The target is a secretion system C-terminal sorting domain-containing protein from unclassified Flavobacteriaceae.

Target sequence: MSCLGLAAQQEAVESFNKNSEEKLAFQLYPNPMTGNTLNIVSDHTGLMSVLVVNILGEVVYETTTYEHFITPNNLKAGIYIVKIMRGGRQGLGRLVVP

Starting antibody Fv, with heavy (HC) and light (LC) chains each numbered sequentially: VH: QVQLVQSGAEVKKPGASVKVSCKASGYTFTSGAINWMRQAPGQGLEWMGWIIVVLRLTTYADKFQGRVTFTLDTSISTAYMELSRLRSDDTAVYYCARFEEPDNDKWYSYWGQGTLVTVSS VL: DVVMTQSPLSLPVTLGQPASISCRSSQSLLDEAGDTYLHWYLQKPGQSPQLLIYLVSNRASGVPDRFSGSGSGTDFTLKISRVEAEDVGVYYCMQNLSLRITFGQGTKLEIK

Structure prediction before any mutation:
Amino acid sequence: MSCLGLAAQQEAVESFNKNSEEKLAFQLYPNPMTGNTLNIVSDHTGLMSVLVVNILGEVVYETTTYEHFITPNNLKAGIYIVKIMRGGRQGLGRLVVP
Amino acid sequence: QVQLVQSGAEVKKPGASVKVSCKASGYTFTSGAINWMRQAPGQGLEWMGWIIVVLRLTTYADKFQGRVTFTLDTSISTAYMELSRLRSDDTAVYYCARFEEPDNDKWYSYWGQGTLVTVSS
Amino acid sequence: DVVMTQSPLSLPVTLGQPASISCRSSQSLLDEAGDTYLHWYLQKPGQSPQLLIYLVSNRASGVPDRFSGSGSGTDFTLKISRVEAEDVGVYYCMQNLSLRITFGQGTKLEIK
């Protein structure tokens, strides 16, 4: 794992979350994502919109669900940014797929 | 196919601002990032930053932090780079670029044609 | 900040002879998945840069097989087995492992 790649991604995600007027607190697990299911635990409920983008900024997975998890099939090993919108709030998280 | 077309050359005085446009076509604009680079005459490529379009997430190179702003108009698939408080050493060709990996096989890069910005008294 | 250092910065070459360009990164460009995020670009005179090699050793579409890339970790090499007149330009290595892309200084290849 490259320390620089993780640090730079983490810095961007943290800056976005600090500047959001309607911040969503959430956690992603497991991270690294060791199976087909990613749990998303947040401080709000309701319809959740999820975007997963790769290191090039391309959307590789998009869904809307009432569940507290997603099953992003066929994600390549890599580092991703996950955008969550729920209950009128939003936030970014970093996801590692081994 | 994928094409990035930039606005035309500009001449500015020190202290002014410039806004360069980059119109994208041939792909889903919200899937991907727009990178901005510049190249002073006779010099190498310098990354200025990028914007991940769907996230509106910007990252600016430290050298340009506080002077550069990236914005989008997704209704016309266009990205903008605005550089403020111009000085003579900002004279350069400015490029927008997209990097992609379609089909999980090959990587591609697409660059705009470049926009010459000349800053002089 | 990943610093990319190229050598040489000026490379005069006789037509038909091989050429070699070195690039060193200040940090490993290897990610957790085993990919190494080092790429090579060529900027021909008067043109925008074009991708030559991605992920160390993969030729981009339309790139002749006389171009090859190699290396690992922090040390990388671009080779041209037989230089042709159309190969004139400035060669850049580039990393995008982080959100902060960086380029090498460029190597100007000229026919002598």

Every structure and binding outcome here is computed rather than measured.

## Variant 1: HC F99N

With HC F99N, the binder is predicted to bind less avidly than the starting design, which is the first reference. The phenylalanine in CDR-H3 only grazes target L56, yet with asparagine no reliable complex is predicted. So light a contact hardly explains this; the ring may instead support the loop's shape. HC F99 stays.

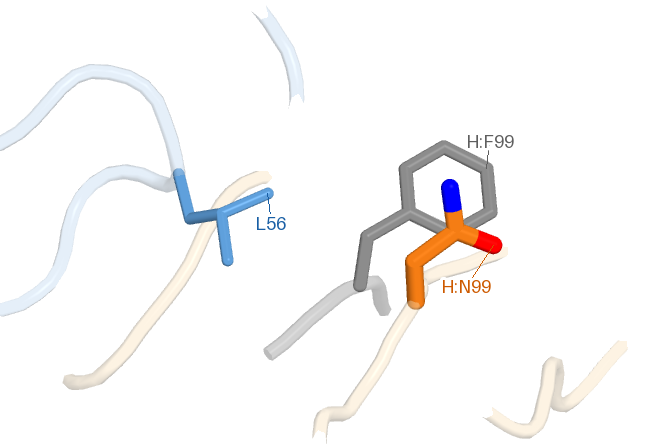
HC F99N beside target L56, with the old side chain gray, the new one orange and target residues blue. The close-ups each come from a single predicted structure, whose polar contacts are dashed; the text goes by what most predictions agree on, which may be fewer bonds.

## Variant 2: HC G32N

Computed against the reference, HC G32N comes out negative for binding. This CDR-H1 glycine makes a backbone-to-backbone hydrogen bond with target G57, and the variant cannot be placed with confidence. Two main chains this close probably leave little room for a side chain. The swap is dropped.

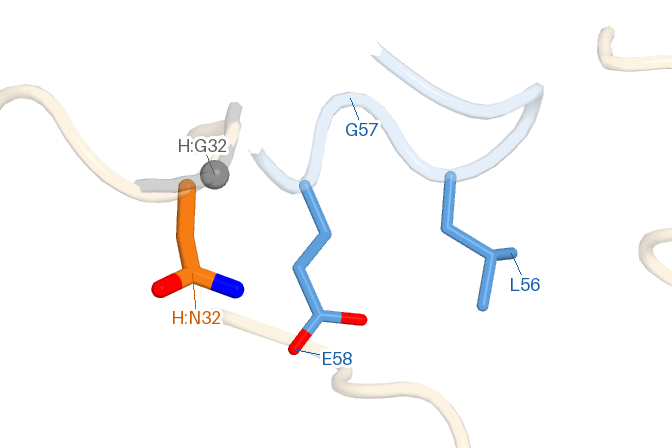
HC G32N with target L56, G57 and E58.

## Variant 3: HC N104E

Predicted engagement of the target by the HC N104E variant persists essentially unchanged. The CDR-H3 asparagine rests against target K76, whereas glutamate only brushes it, forming no salt bridge despite the opposite charges. LC L97 also loses target S2. The reference keeps its asparagine.

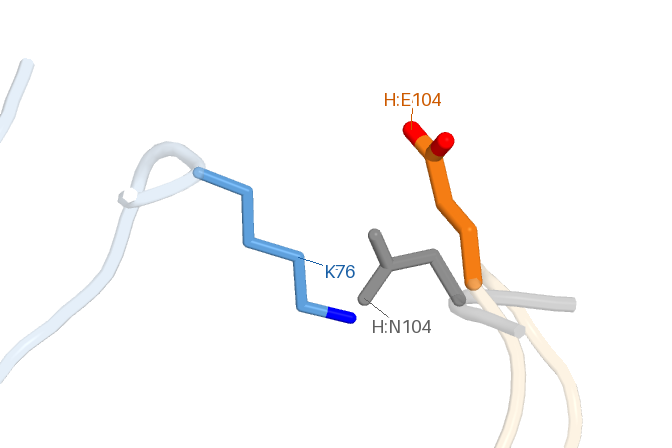
HC N104E next to target K76.

## Variant 4: LC Q27W

LC Q27W is predicted to be neutral for binding relative to the reference. In CDR-L1, tryptophan keeps the glutamine's packing against target L4 and adds a hydrogen bond to target S2. Meanwhile HC S31 loses its bond to the backbone of target V59, so gain and loss may cancel. The swap is not kept.

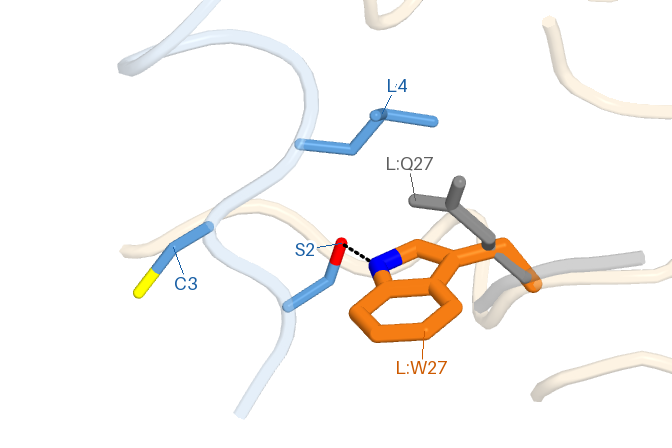
LC Q27W with target S2, C3 and L4.

## Variant 5: HC I52Y

Swap HC I52Y, predicted affinity flag: sharply down. The CDR-H2 isoleucine lies against target G57, and tyrosine yields no trustworthy pose. A target glycine allows a close approach, and the long aromatic ring probably cannot fit the same space. HC I52 stays.

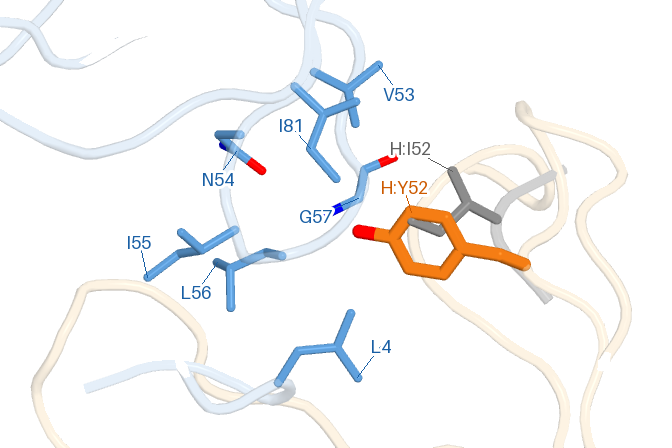
HC I52Y among target V53, I55, L56, G57 and I81.

## Variant 6: HC S31N and LC S98N

This entry lists the predicted effect of HC S31N with LC S98N on binding as favorable. In CDR-H1, HC N31 keeps serine's hydrogen bond to the backbone of target V59 and adds packing against target E58. In CDR-L3, LC N98 trades target L4 for G5 and A8.

Nearby, LC E32 moves from target M1 to L6 and gains a salt bridge with target R94. LC L97 shifts from target S2 to G5, and LC V2 leaves target L4. The amides' longer reach and the new charge pair may both help, but neither swap can be credited alone. Both enter the new reference.

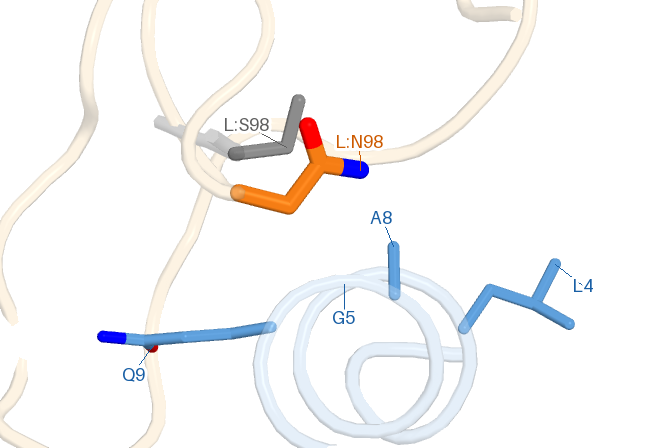
LC S98N with target L4, G5, A8 and Q9.

## Variant 7: LC D31L and LC N96D

With LC D31L and LC N96D, the binder is expected to hold the target less tightly. Leucine in CDR-L1 packs against target I79 as aspartate does. In CDR-L3, LC N96 skims target I55 and L56, while its replacement makes no consistent contact.

HC L57 gains target A12, but HC W50, HC N104 and LC E32 lose target L56, K76 and L6, respectively. A new charge beside hydrophobic residues may be costly, though the swaps are not separated. Neither is kept.

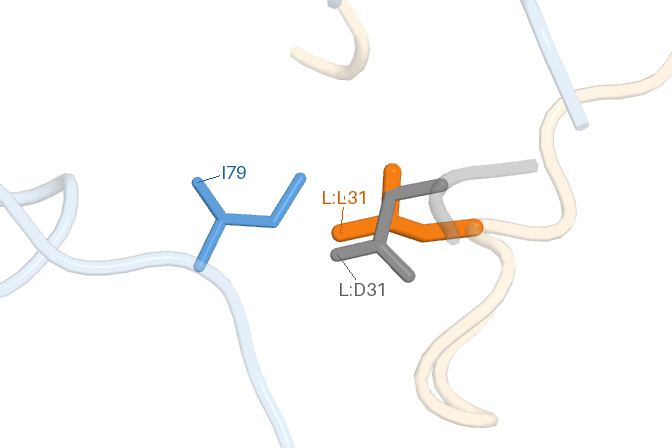
LC D31L beside target I79.

## Variant 8: HC V54Q

The computed outcome for HC V54Q against the reference is negative for binding. The CDR-H2 valine touches target L51 and V59; glutamine keeps V59, gives up L51 and hydrogen-bonds to target E62. Neighbors rearrange, with HC L55 exchanging target I81 for L51 and HC N31 losing target E58, among other shifts. The polar bond apparently does not repay the disturbed hydrophobic packing. Valine stays.

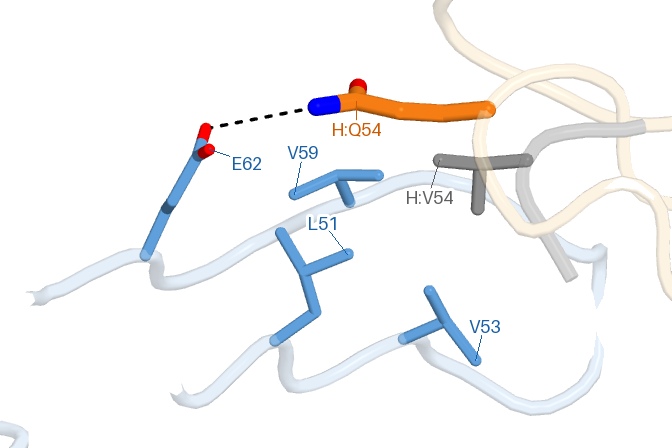
HC V54Q with target L51, V53, V59 and E62.

## Variant 9: LC L99Y

Modelled engagement by the LC L99Y variant holds about steady. The CDR-L3 leucine contacts target Q9 and I81, and tyrosine extends this to target N54 and I55, while LC L97 loses target G5. The site seems to have room for a ring without rewarding it. Leucine is retained.

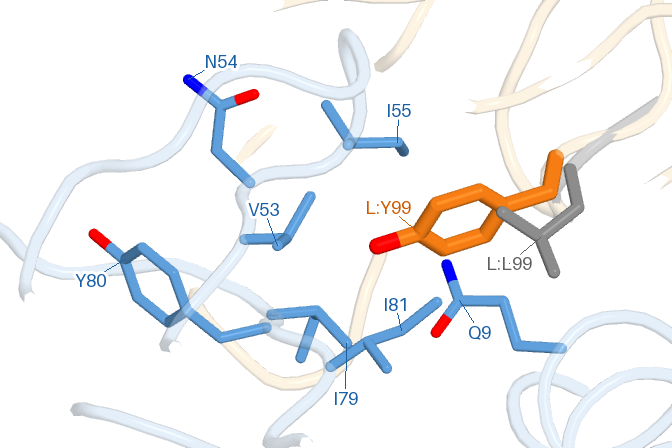
LC L99Y among target Q9, N54, I55 and I81.

## Variant 10: HC V54I and HC R98Y

Together, HC V54I and HC R98Y are expected to be detrimental to binding. Isoleucine preserves valine's contacts with target L51 and V59. In CDR-H3, tyrosine forfeits arginine's salt bridge to target E58 and finds no lasting partner. Elsewhere, HC W50 loses target I55 and CDR-L3 sheds some packing. The missing charge pair is the more plausible cause, although it is not isolated. Both swaps are dropped.

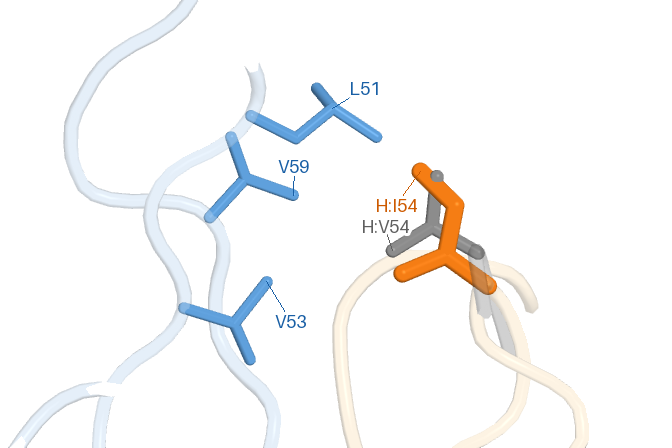
HC V54I with target L51, V53 and V59.

## Variant 11: HC G32N and HC L55K

Swaps HC G32N and HC L55K, predicted affinity flag: far down. In the reference, HC G32 bonds to the backbone of target G57, and HC L55 in CDR-H2 lies across target strand residues V53, I81 and K83. The variant has no dependable pose. HC G32N is already unfavorable alone in variant 2, and lysine may add to that by bringing positive charge onto a hydrophobic patch beside target K83. The reference stands.

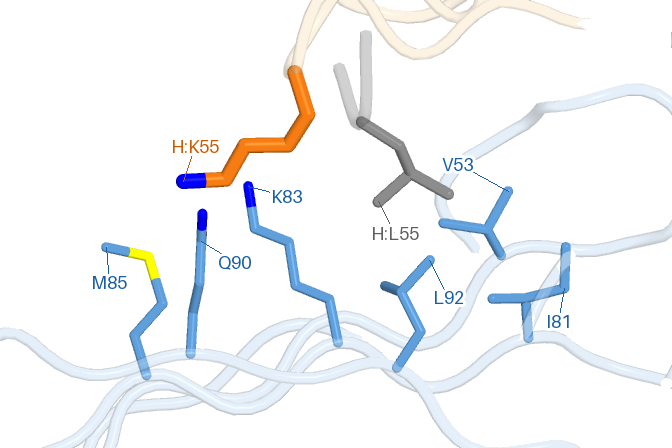
HC L55K laid onto the earlier design's pose, near target V53, I81 and K83.

## Variant 12: HC E100Y and LC A33G

For HC E100Y with LC A33G, the predicted effect on binding is entered as unfavorable. In CDR-H3, tyrosine replaces a like-charge encounter with target E58 by packing against it. In CDR-L1, alanine's packing against target A77 and G78 dwindles to a glancing contact with A77.

The salt bridges from HC R98 to target E58 and LC E32 to target R94 both disappear. Gains, including a bridge from LC D35 to target K76, apparently fall short. The cost cannot be assigned to either swap, and neither is kept.

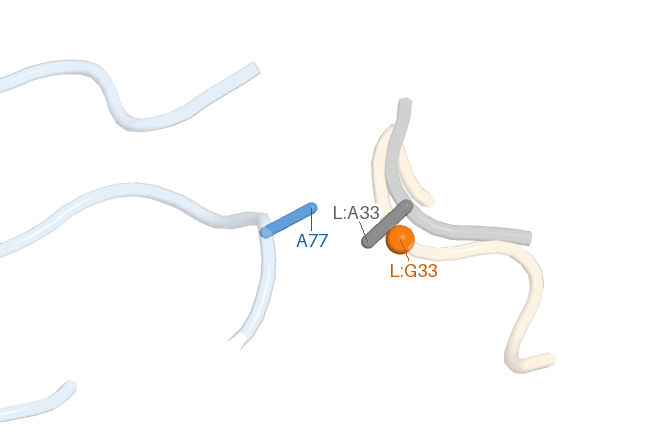
LC A33G near target A77, with the old binder laid onto the new pose.

## Variant 13: HC E100M and HC N104E

With HC E100M and HC N104E, the binder is expected to bind less avidly than the reference. Methionine removes the negative charge near target E58 but only skims it and target L56. HC E104 still packs against target K76, and LC L97 loses target G5. Since HC N104E alone is neutral on the earlier reference, suspicion falls on methionine or the combination. Both are discarded.

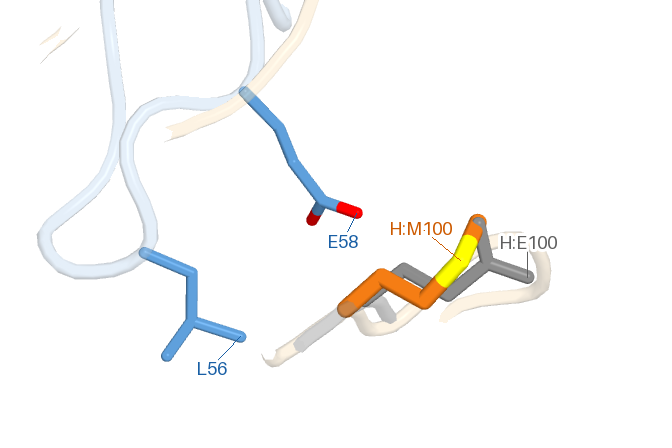
HC E100M with target L56 and E58.

## Variant 14: HC I52T

Computed against the reference, HC I52T is strongly negative for binding. Isoleucine packs against target G57, whereas the smaller, polar threonine gives no credible complex despite similar branching. Taken with tyrosine, this suggests that the position needs both a particular size and a nonpolar surface. Isoleucine stays.

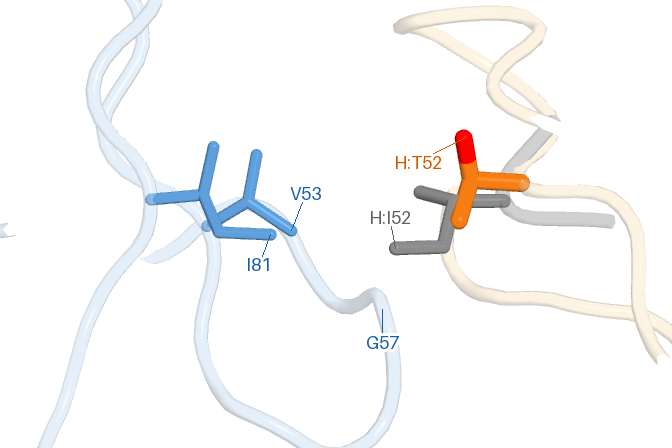
HC I52T laid onto the earlier design's pose, with target V53, G57 and I81.

## Variant 15: HC E100T

Predicted engagement by the HC E100T variant intensifies. Glutamate puts a negative charge close to target E58, while threonine hydrogen-bonds to that residue, with no contact changes elsewhere. Turning repulsion into attraction probably explains the gain. Tyrosine and methionine also remove the charge in their paired variants, but form no such bond. HC T100 joins the reference.

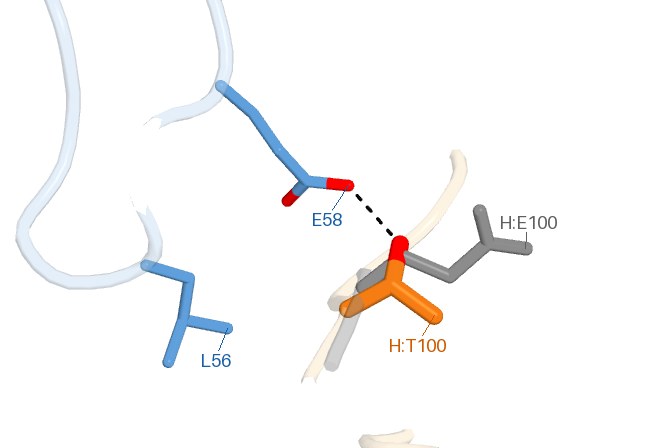
HC E100T beside target L56 and E58.

## Variant 16: HC T100S

HC T100S is modelled as neutral for binding relative to the updated reference. Serine keeps the hydrogen bond to target E58, suggesting that a hydroxyl on a short side chain matters and threonine's methyl group adds little. Threonine is retained.

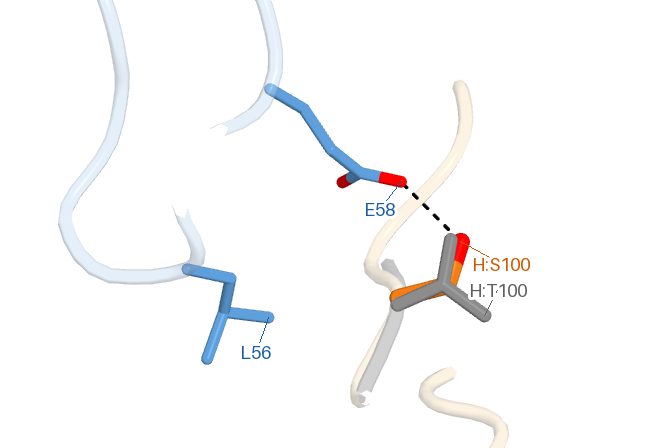
HC T100S with target L56 and E58.

## Variant 17: HC G32L

Swap HC G32L, predicted affinity flag: steeply down. Glycine's backbone bond to target G57 gives way to a complex that cannot be modelled reliably. With both polar asparagine and nonpolar leucine disfavored, the constraint is probably space or backbone geometry. Glycine stays.

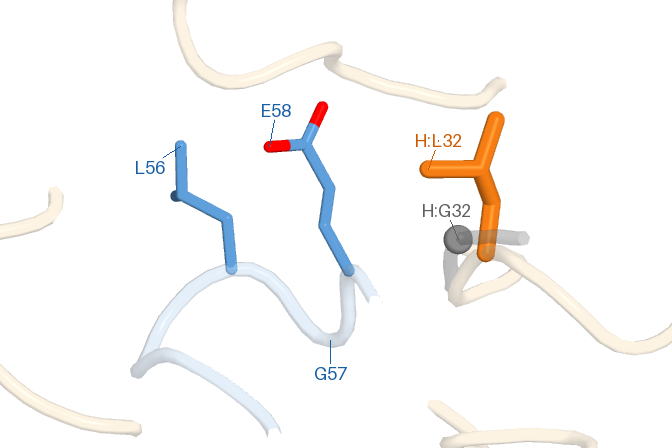
HC G32L near target L56, G57 and E58.

## Variant 18: LC Y37L

This entry lists the computed effect of LC Y37L on binding as favorable. Both side chains pack against target I55 from CDR-L1, and the only other change is that LC N98 loses target A8. The contacts do not explain the gain, though the smaller aliphatic residue may fit more comfortably against isoleucine. The swap is carried forward.

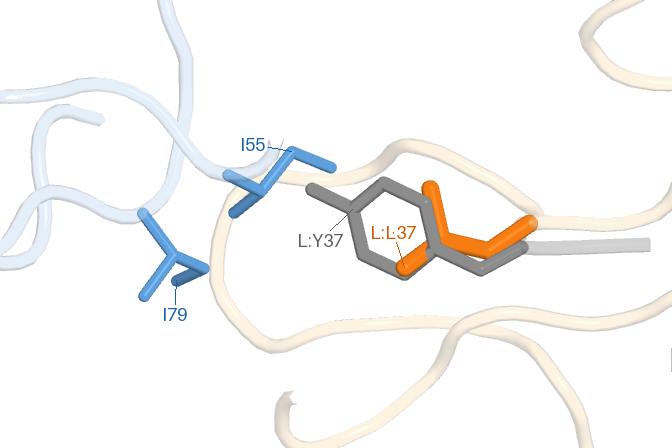
LC Y37L with target I55 and I79.

## The best design and what the target favors

Variant 18 is the best overall, carrying HC S31N, HC E100T, LC Y37L and LC S98N. It is predicted to bind far better than the start, with a confidently modelled interface.

Final sequence: VH: QVQLVQSGAEVKKPGASVKVSCKASGYTFTNGAINWMRQAPGQGLEWMGWIIVVLRLTTYADKFQGRVTFTLDTSISTAYMELSRLRSDDTAVYYCARFTEPDNDKWYSYWGQGTLVTVSS VL: DVVMTQSPLSLPVTLGQPASISCRSSQSLLDEAGDTLLHWYLQKPGQSPQLLIYLVSNRASGVPDRFSGSGSGTDFTLKISRVEAEDVGVYYCMQNLNLRITFGQGTKLEIK

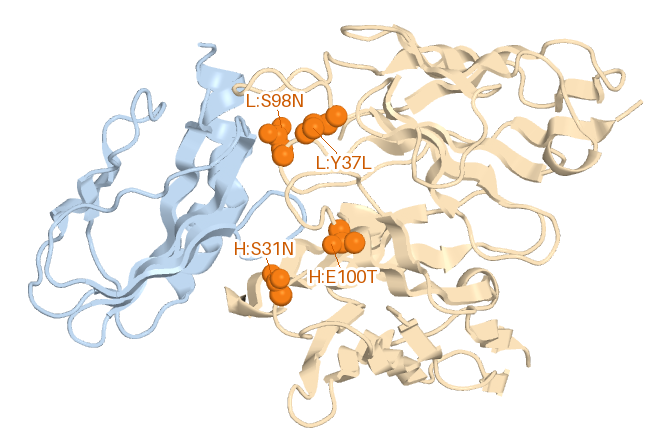
The whole final complex, target pale blue and binder pale orange, with side chains that differ from the start as orange spheres.

The predictions favor a close fit around the target loop from I55 to V59. At target G57, they call for glycine at HC 32 and isoleucine at HC 52. Target I55 and L56 suit hydrophobic cover from HC W50, HC W107 and LC L37. Target E58 is best met by positive HC R98 and a short hydroxyl side chain at HC 100, with HC N31 alongside, bonding to the backbone of target V59.

Around this core, the models favor aliphatic residues at HC 54 and HC 55, facing the target's strands, and phenylalanine at HC 99. Acidic HC E101 and LC E32 pair with target K76 and R94, although neither is varied here.

The predictions argue against a side chain at HC 32, bulk or polarity at HC 52, and negative charge beside target E58. Paired swaps also caution against charging hydrophobic patches or sacrificing salt bridges. Larger rings at LC 27 and LC 99 add contacts without improving predicted binding.